Engineer: The target is a DUF5071 domain-containing protein from Paenibacillus anaericanus, possibly just one domain of it: MKKIVGIRDLIPRDKHDFGRVEQLKNQPLENLRLILSELLKWLQDGNWPISKPIEDILIDFKHELLPYIIEILESEDVAWKYFVLNGLARKLSNDLLK

The starting binder is a nanobody: QVQLQESGGGLVQAGGSLKLSCTASGLDGGFFVMGWFRQIARKKREFVASIVVQYGKTNYLDSVKGRFIISRDDAKNTLYLQMNSLKPEDTAVYYCAALSIDEDDDHFDLTIYWGQGTQVTVSS

Predicted starting complex, target first:
């Protein structure tokens, strides 16, 4: 019954950890949901090499992202707000309004 | 102009229930997401619950899951929060929030609208 510990081992270690990102792509959303807040932190700088691949994984959560996006937009992290607004949030709103 | 008007706050004993309401007006096309946040004194405003307007999907803060129910009446453009099994820890100012899309030409922005807040006090 140590399901949370297993998925937490897949949280990327640094901005170049493409190995863990590839493993994340193979996880069901149910498992990724347990570390969603941690994965969103990799969007703090859109110039980080793994930021875009992680964004692509996260968009599949669709409307479940919205409470997290609201929290980021209300934060004091100006860069995080900028990259999330122009990336994840814009993509999500476009998908939901089609 | 966009206005969010909350009501339904008050004083209630632990174990009791309250139902908050939030009526939205002033935006053509409606809101993308509506939700409730709360602010406990000297702490950051925290997310409580949200609903995606078009699809009705809901999310909840873990500590209120199973006790609070968010809902929306499309005809009245009114958001509700049914709060059951209230605890003193739920004492806070509760804010209605709405997200709308502000997209014109090539500009994209999400705007967050806040209500004035309604006080909920849960006594032991």
């Amino acid at each position: 019954m140590k399901k949370i510990v297993g998925i937490r081992d897949l949280i990327p270690r640094d901005k170049h950890d493409f190995g863990r990102v590839e493993q994340l792509k193979n996880q069901p959303l149910e498992n990724l949901r347990l570390i969603l807040s941690e994965l969103l932190k990799w969007l703090q700088d859109g110039n980080w090499p793994i930021s875009k691949p992680i964004e692509d994984i996260l968009i599949d959560f669709k409307h479940e992202l919205l409470p997290y996006i609201i929290e980021i937009l209300e934060s004091e992290d100006v860069a995080w707000k900028y990259f999330v607004l122009n990336g994840l949030a814009r993509k999500l709103s476009n998908d939901l309004l089609k | 102009q966009v206005q969010l008007q909350e009501s339904g706050g008050g004083l209630v004993q632990a174990g009791g229930s309250l139902k908050l309401s939030c009526t939205a007006s002033g935006l053509d096309g409606g809101f993308f997401v509506m939700g409730w946040f709360r602010q406990i004194a000297r702490k950051k405003r925290e997310f409580v619950a949200s609903i995606v307007v078009q699809y009705g999907k809901t999310n909840y803060l873990d500590s209120v899951k199973g006790r609070f129910i968010i809902s929306r009446d499309d005809a009245k453009n009114t958001l509700y929060l049914q709060m059951n099994s209230l605890k003193p820890e739920d004492t806070a100012v509760y804010y209605c929030a709405a997200l709308s899309i502000d997209e014109d030409d090539d500009h994209f922005d999400l705007t967050i609208y806040w209500g004035q807040g309604t006080q909920v006090t849960v006594s032991s």

Numbering runs sequentially along each chain, with no antibody scheme. How does the nanobody sit?

Analyst: It lies across a helical surface. From CDR3, F108 rests on target L85, A89, R90 and S93, L110 and I112 meet L73, and E103 forms a salt bridge with R90. F32 in CDR1 and Y55 in CDR2 cover target L96. Framework residues F37, F47 and W114 reach target I70, P67 and E74, respectively. All structures and binding outcomes here are computational predictions, not measurements.

Engineer: Take D109→Y in CDR3, where the aspartate grazes target L85. Is that a better binder, a worse one, or equivalent?

Analyst: Worse, by prediction. The candidate has no reliable pose, so there are no contacts to explain it. The aspartate may support the loop's shape, or the ring may not fit.

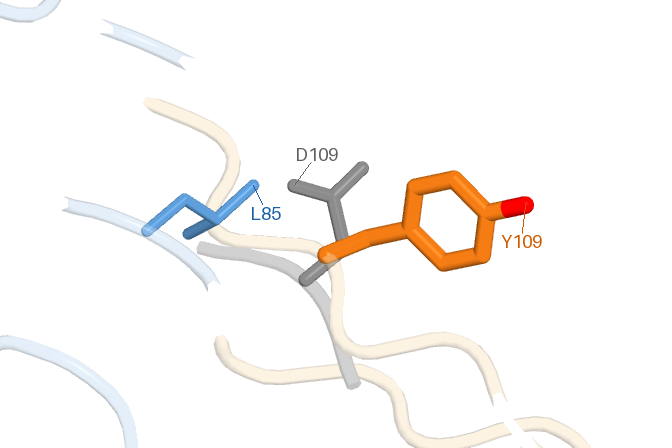
D109→Y beside target L85, with the old side chain gray, the new one orange and target residues blue. Here and below, any dashes link polar atoms that lie close in one sampled model; the text goes by what most predictions agree on, which may be fewer bonds.

Engineer: K57→T/F108→D changes a CDR2 lysine that brushes target H63 and the CDR3 ring lying on L85, A89, R90 and S93. Is it an improvement?

Analyst: No, it's a predicted step backward, with no dependable pose. Putting a charge where the ring covers nonpolar surface is a plausible cause, but this pair can't separate the substitutions.

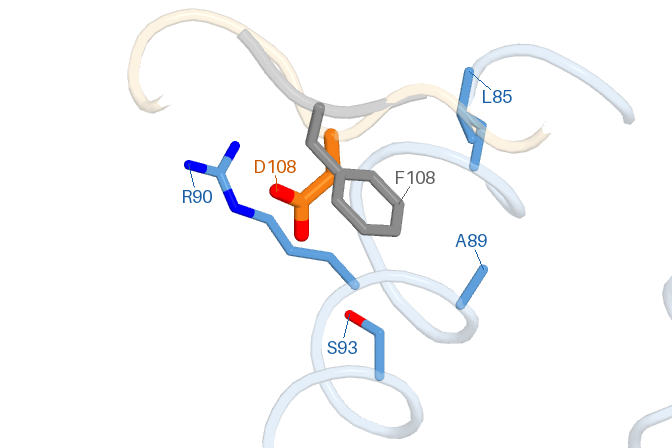
F108→D with target L85, A89, R90 and S93.

Engineer: L110 in CDR3 rests against target L73. Does L110→M help or harm?

Analyst: It helps greatly in the prediction and becomes the working design. M110 keeps L73 and adds target L85 and A89. Elsewhere, binder Y55 gains target K98, while I112 loses L73. Methionine is longer, unbranched and flexible, which probably lets it reach further across this hydrophobic patch.

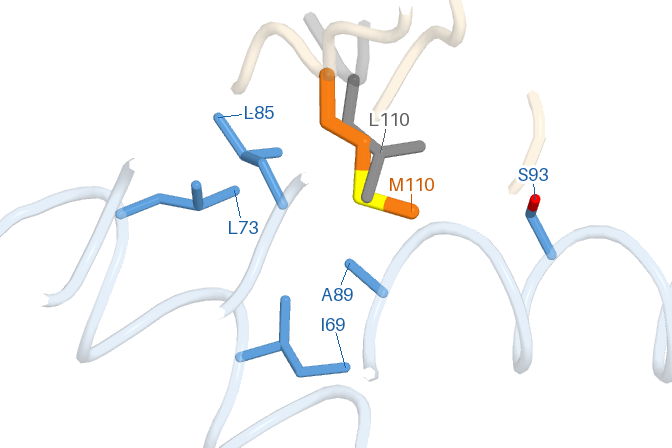
L110→M among target I69, L73, L85, A89 and S93.

Engineer: How do you rate I101→F? That CDR3 isoleucine only skims target S93 and L97.

Analyst: As a worse predicted binder. The ring settles against both residues, but the pose shifts. Framework F37 and F47 gain contacts, while binder F32 loses S93 and L96, and V33 loses L66. The extra bulk seems to come at CDR1's expense.

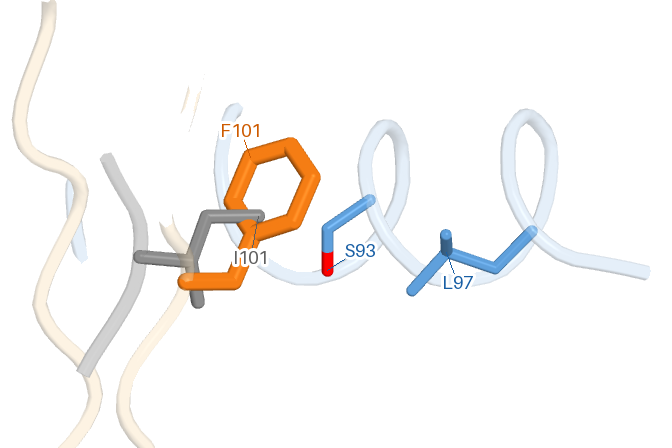
I101→F next to target S93 and L97.

Engineer: V33 in CDR1 sits against target L66. Does V33→N improve on the working design?

Analyst: No, it's predicted to be a large step backward, and no credible pose emerges. A polar amide probably suits this spot poorly, since a leucine side chain offers it no hydrogen bonds.

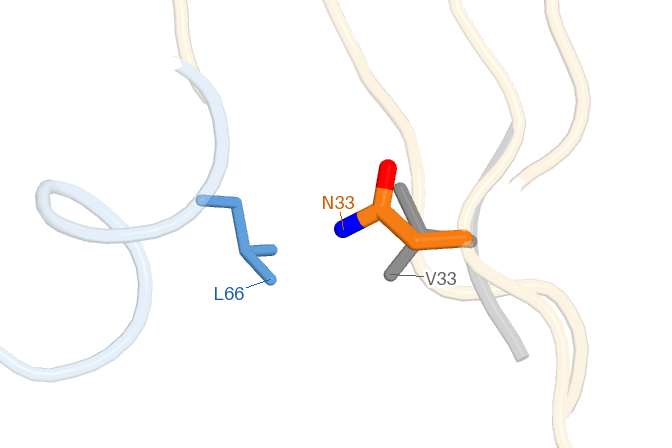
V33→N near target L66, with the variant laid onto the earlier design's pose.

Engineer: In the working design, CDR3's L99 lightly touches target L66, I70 and L73. Tell me plainly what L99→I does.

Analyst: It harms predicted binding badly. I99 only grazes L66, and the pose moves. Binder F31, F37 and K44 find new contacts, but F32 leaves target S93, L96 and L97. Branching closer to the backbone may alter how CDR3 sits.

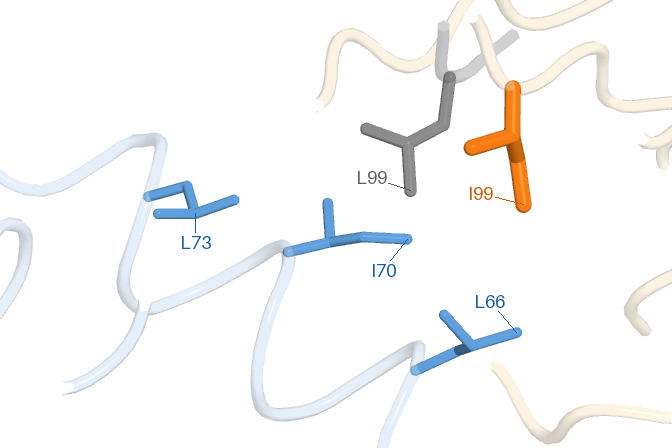
L99→I with target L66, I70 and L73.

Engineer: What about F108→E alone, replacing the ring on target L85, A89, R90 and S93? Better, worse or equivalent?

Analyst: Far worse, as modelled, with no trustworthy pose. Glutamate could in principle pair with R90, but that apparently can't replace a broad nonpolar ring. Binder E103 also already serves as that arginine's partner.

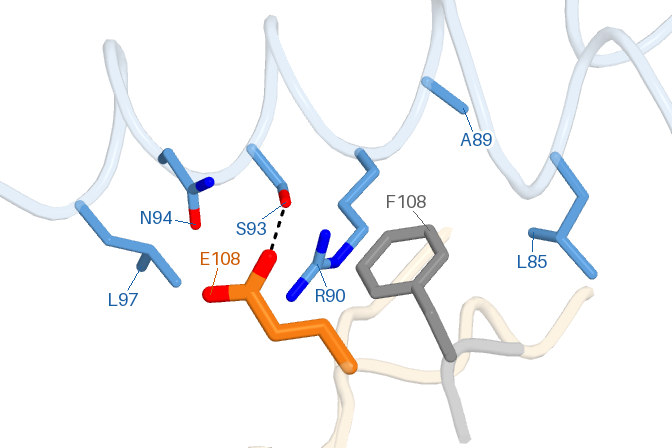
F108→E with target L85, A89, R90, S93, N94 and L97.

Engineer: L99→R replaces the leucine that brushes target L66, I70 and L73. Is that an improvement?

Analyst: No, the prediction is a major setback, without a settled pose. Arginine likely brings too much length and an unpaired charge into hydrophobic surroundings.

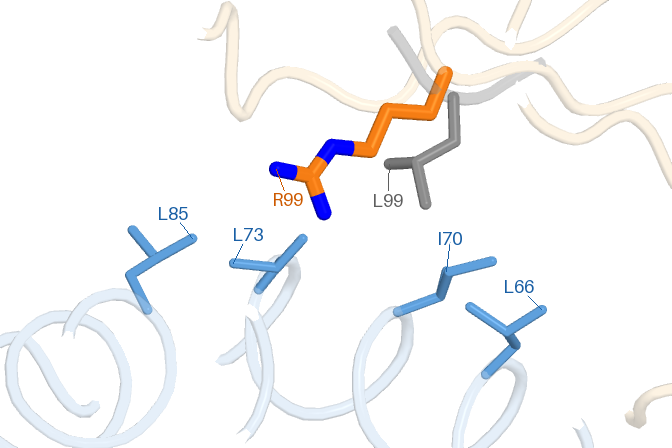
L99→R near target L66, I70, L73 and L85, with the variant laid onto the earlier design's pose.

Engineer: I112 in CDR3 now lies against target I70 and E74. Does I112→L help or harm?

Analyst: It does considerable harm to predicted binding. L112 keeps I70 but trades E74 for L66. Binder F37 and I101 gain contacts, while F32 loses S93 and L96, and V33 loses L66. Leucine and isoleucine are the same size, so shape seems to matter here.

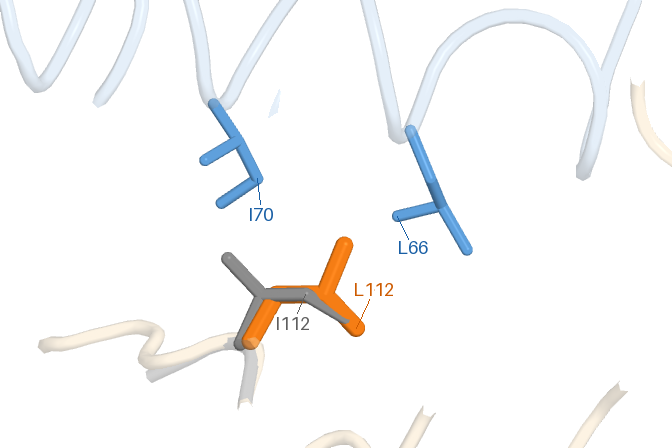
I112→L beside target L66 and I70, with the old binder laid onto the new pose.

Engineer: Evaluate N59→R/F108→E. The CDR2 asparagine contacts target H63, and the ring covers L85, A89, R90 and S93.

Analyst: It's a much worse predicted binder, lacking a reliable pose. F108→E does similar damage alone, so this says little about arginine at 59.

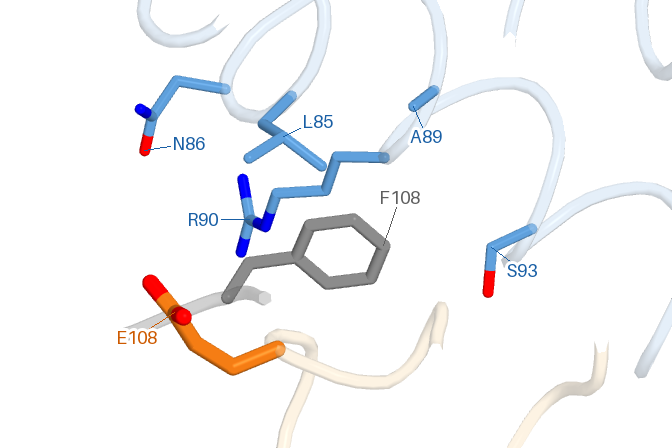
F108→E with target L85, N86, A89, R90 and S93.

Engineer: L99→I/I101→T changes two light CDR3 contacts, the first with target L66, I70 and L73, the second with S93 and L97. Does it beat the working design?

Analyst: No, it's computed to be a step backward. I99 rests on I70 and T101 still skims S93 and L97, but binder M110 loses target L85. The setback is smaller than with L99→I alone, so threonine may ease the fit, though the contacts don't show how.

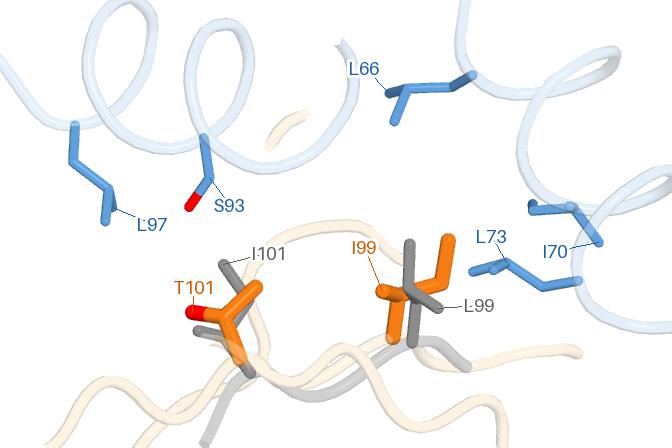
L99→I/I101→T with target L66, I70, L73, S93 and L97.

Engineer: Does I112→E, at the position meeting target I70 and E74, help or harm?

Analyst: It harms severely in the prediction, leaving no convincing pose. Glutamate would give up hydrophobic contact with I70 and probably repel E74.

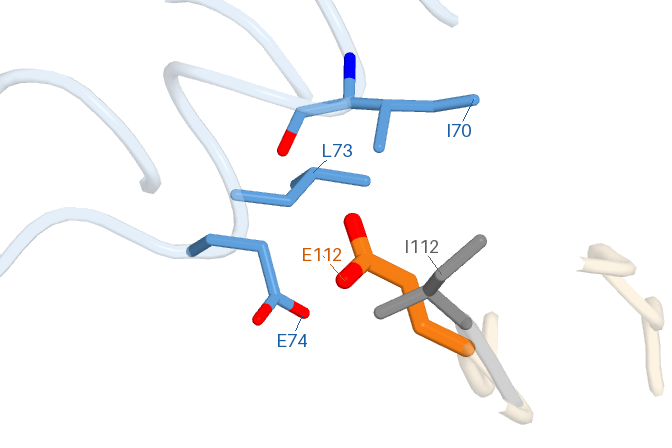
I112→E near target I70, L73 and E74, with the variant laid onto the earlier design's pose.

Engineer: N59→K changes only the CDR2 asparagine against target H63. Better, worse or equivalent?

Analyst: Worse, by prediction. K59 keeps H63 and also reaches target E64, though no salt bridge appears. The contacts don't account for the decline.

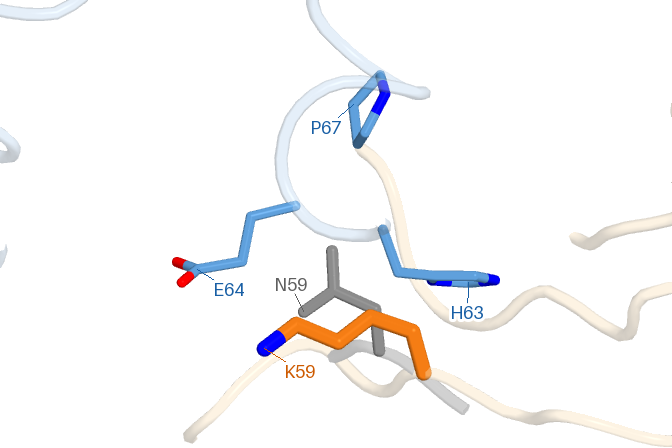
N59→K with target H63, E64 and P67.

Engineer: V52 in CDR2 just reaches target L96. Is V52→L an improvement?

Analyst: Yes, a predicted improvement, and it joins M110 in the working design. L52 sits firmly against L96. Binder F32 gains target L66 and K57 settles on H63, although Y55 gives up its packing against L96. The extra carbon probably closes a gap between hydrophobic surfaces.

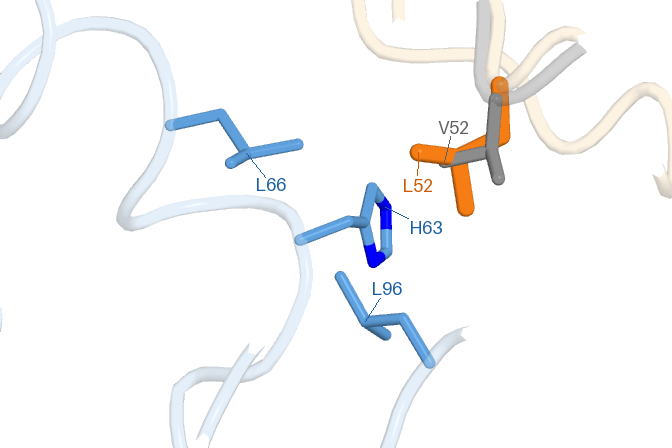
V52→L with target H63, L66 and L96.

Engineer: What does I112→Y do to binding, given that the isoleucine sits on target I70 and E74?

Analyst: It's expected to harm it greatly, and no firm pose is found. The ring may be too bulky. With leucine and glutamate also faring badly, the site appears to need isoleucine's particular shape as well as its nonpolar character.

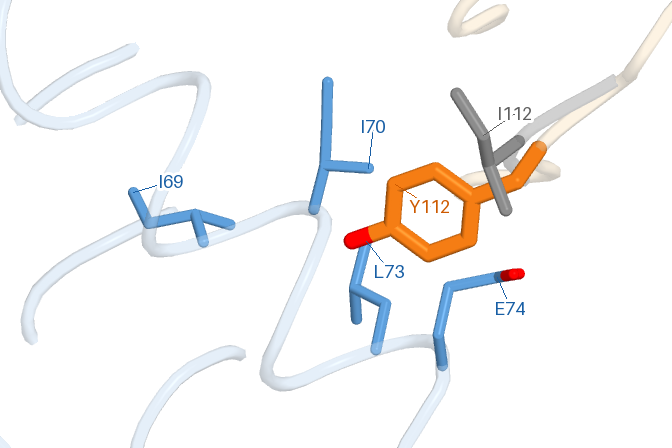
I112→Y near target I69, I70, L73 and E74, with the variant laid onto the earlier design's pose.

Engineer: K57 in CDR2 now leans on target H63. How does K57→A compare?

Analyst: It's about equivalent in the prediction, so the working design keeps lysine. A57 has no consistent contact with the target, which suggests that the lysine's contact contributes little.

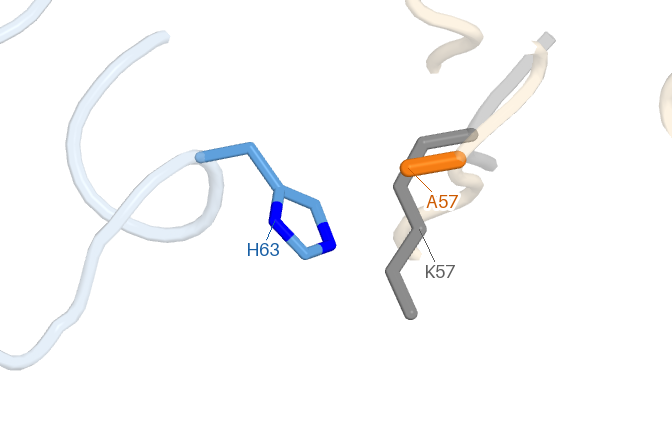
K57→A beside target H63.

Engineer: V33→A/Q54→K changes the CDR1 valine on target L66 and a CDR2 glutamine that grazes L97. Is it an improvement?

Analyst: Yes, it's a predicted improvement, and both are carried forward. A33 only brushes L66, K54 hydrogen bonds to the backbone of L97, and binder L52 gains target H63. The new bond may help, or the smaller alanine may let neighbors settle, but neither substitution can be credited alone. Alanine stays nonpolar, which may be why it is tolerated where asparagine isn't.

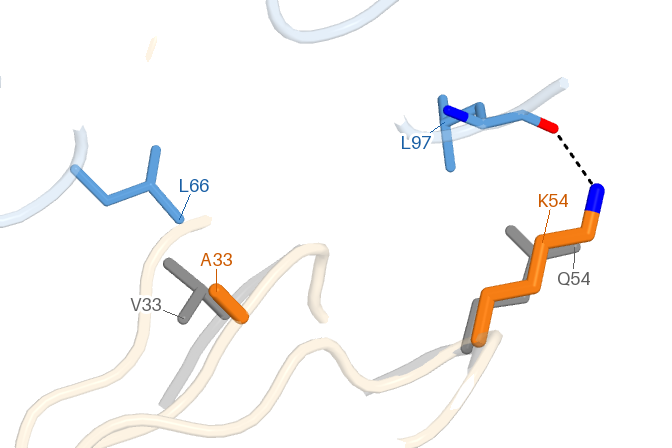
V33→A/Q54→K with target L66 and L97.

Engineer: Which design comes out best overall?

Analyst: The one carrying V33→A/V52→L/Q54→K/L110→M. It is predicted to bind far better than the start, with a confidently modelled interface. Its sequence is: QVQLQESGGGLVQAGGSLKLSCTASGLDGGFFAMGWFRQIARKKREFVASILVKYGKTNYLDSVKGRFIISRDDAKNTLYLQMNSLKPEDTAVYYCAALSIDEDDDHFDMTIYWGQGTQVTVSS

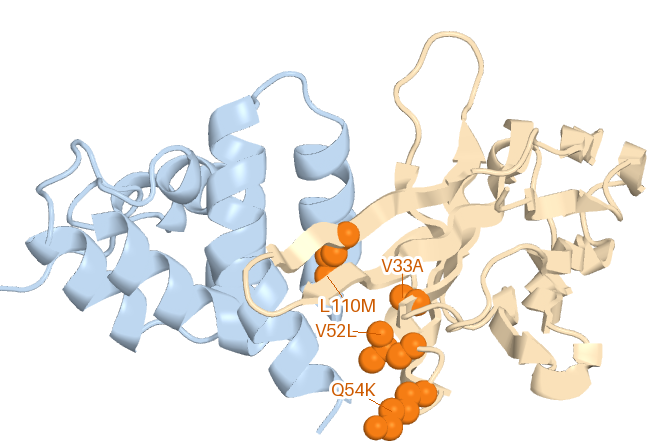
The whole final complex, with the target pale blue, the binder pale orange and side chains that differ from the start as orange spheres.

Engineer: So what does this target want from a binder?

Analyst: The predictions favor well-fitted nonpolar side chains along its helices. In CDR3, that means phenylalanine at 108 over target L85, A89, R90 and S93, methionine at 110 spanning L73, L85 and A89, and isoleucine at 112 on I70 and E74. Leucine at binder 52 covers target H63 and L96, while F32 spans L66, S93, L96 and L97. Position 33 seems to suit a small nonpolar residue.

Polar contacts complete the modelled interface. Binder E103 and K44 form salt bridges with target R90 and E71, W114 hydrogen bonds to E74, and K54 and Y55 bond to the backbone at the end of the target chain. Of these, only position 54 is varied, so their individual worth is uncertain.

The predictions argue against charge at binder 99, 108 or 112, asparagine at 33, lysine at 59, and the aromatic rings tried at 101, 109 and 112. Even exchanging leucine and isoleucine at 99 or 112 is costly. They also disfavor gaining a local contact while pulling F32 off target S93 and L96, since each candidate showing that loss fares worse.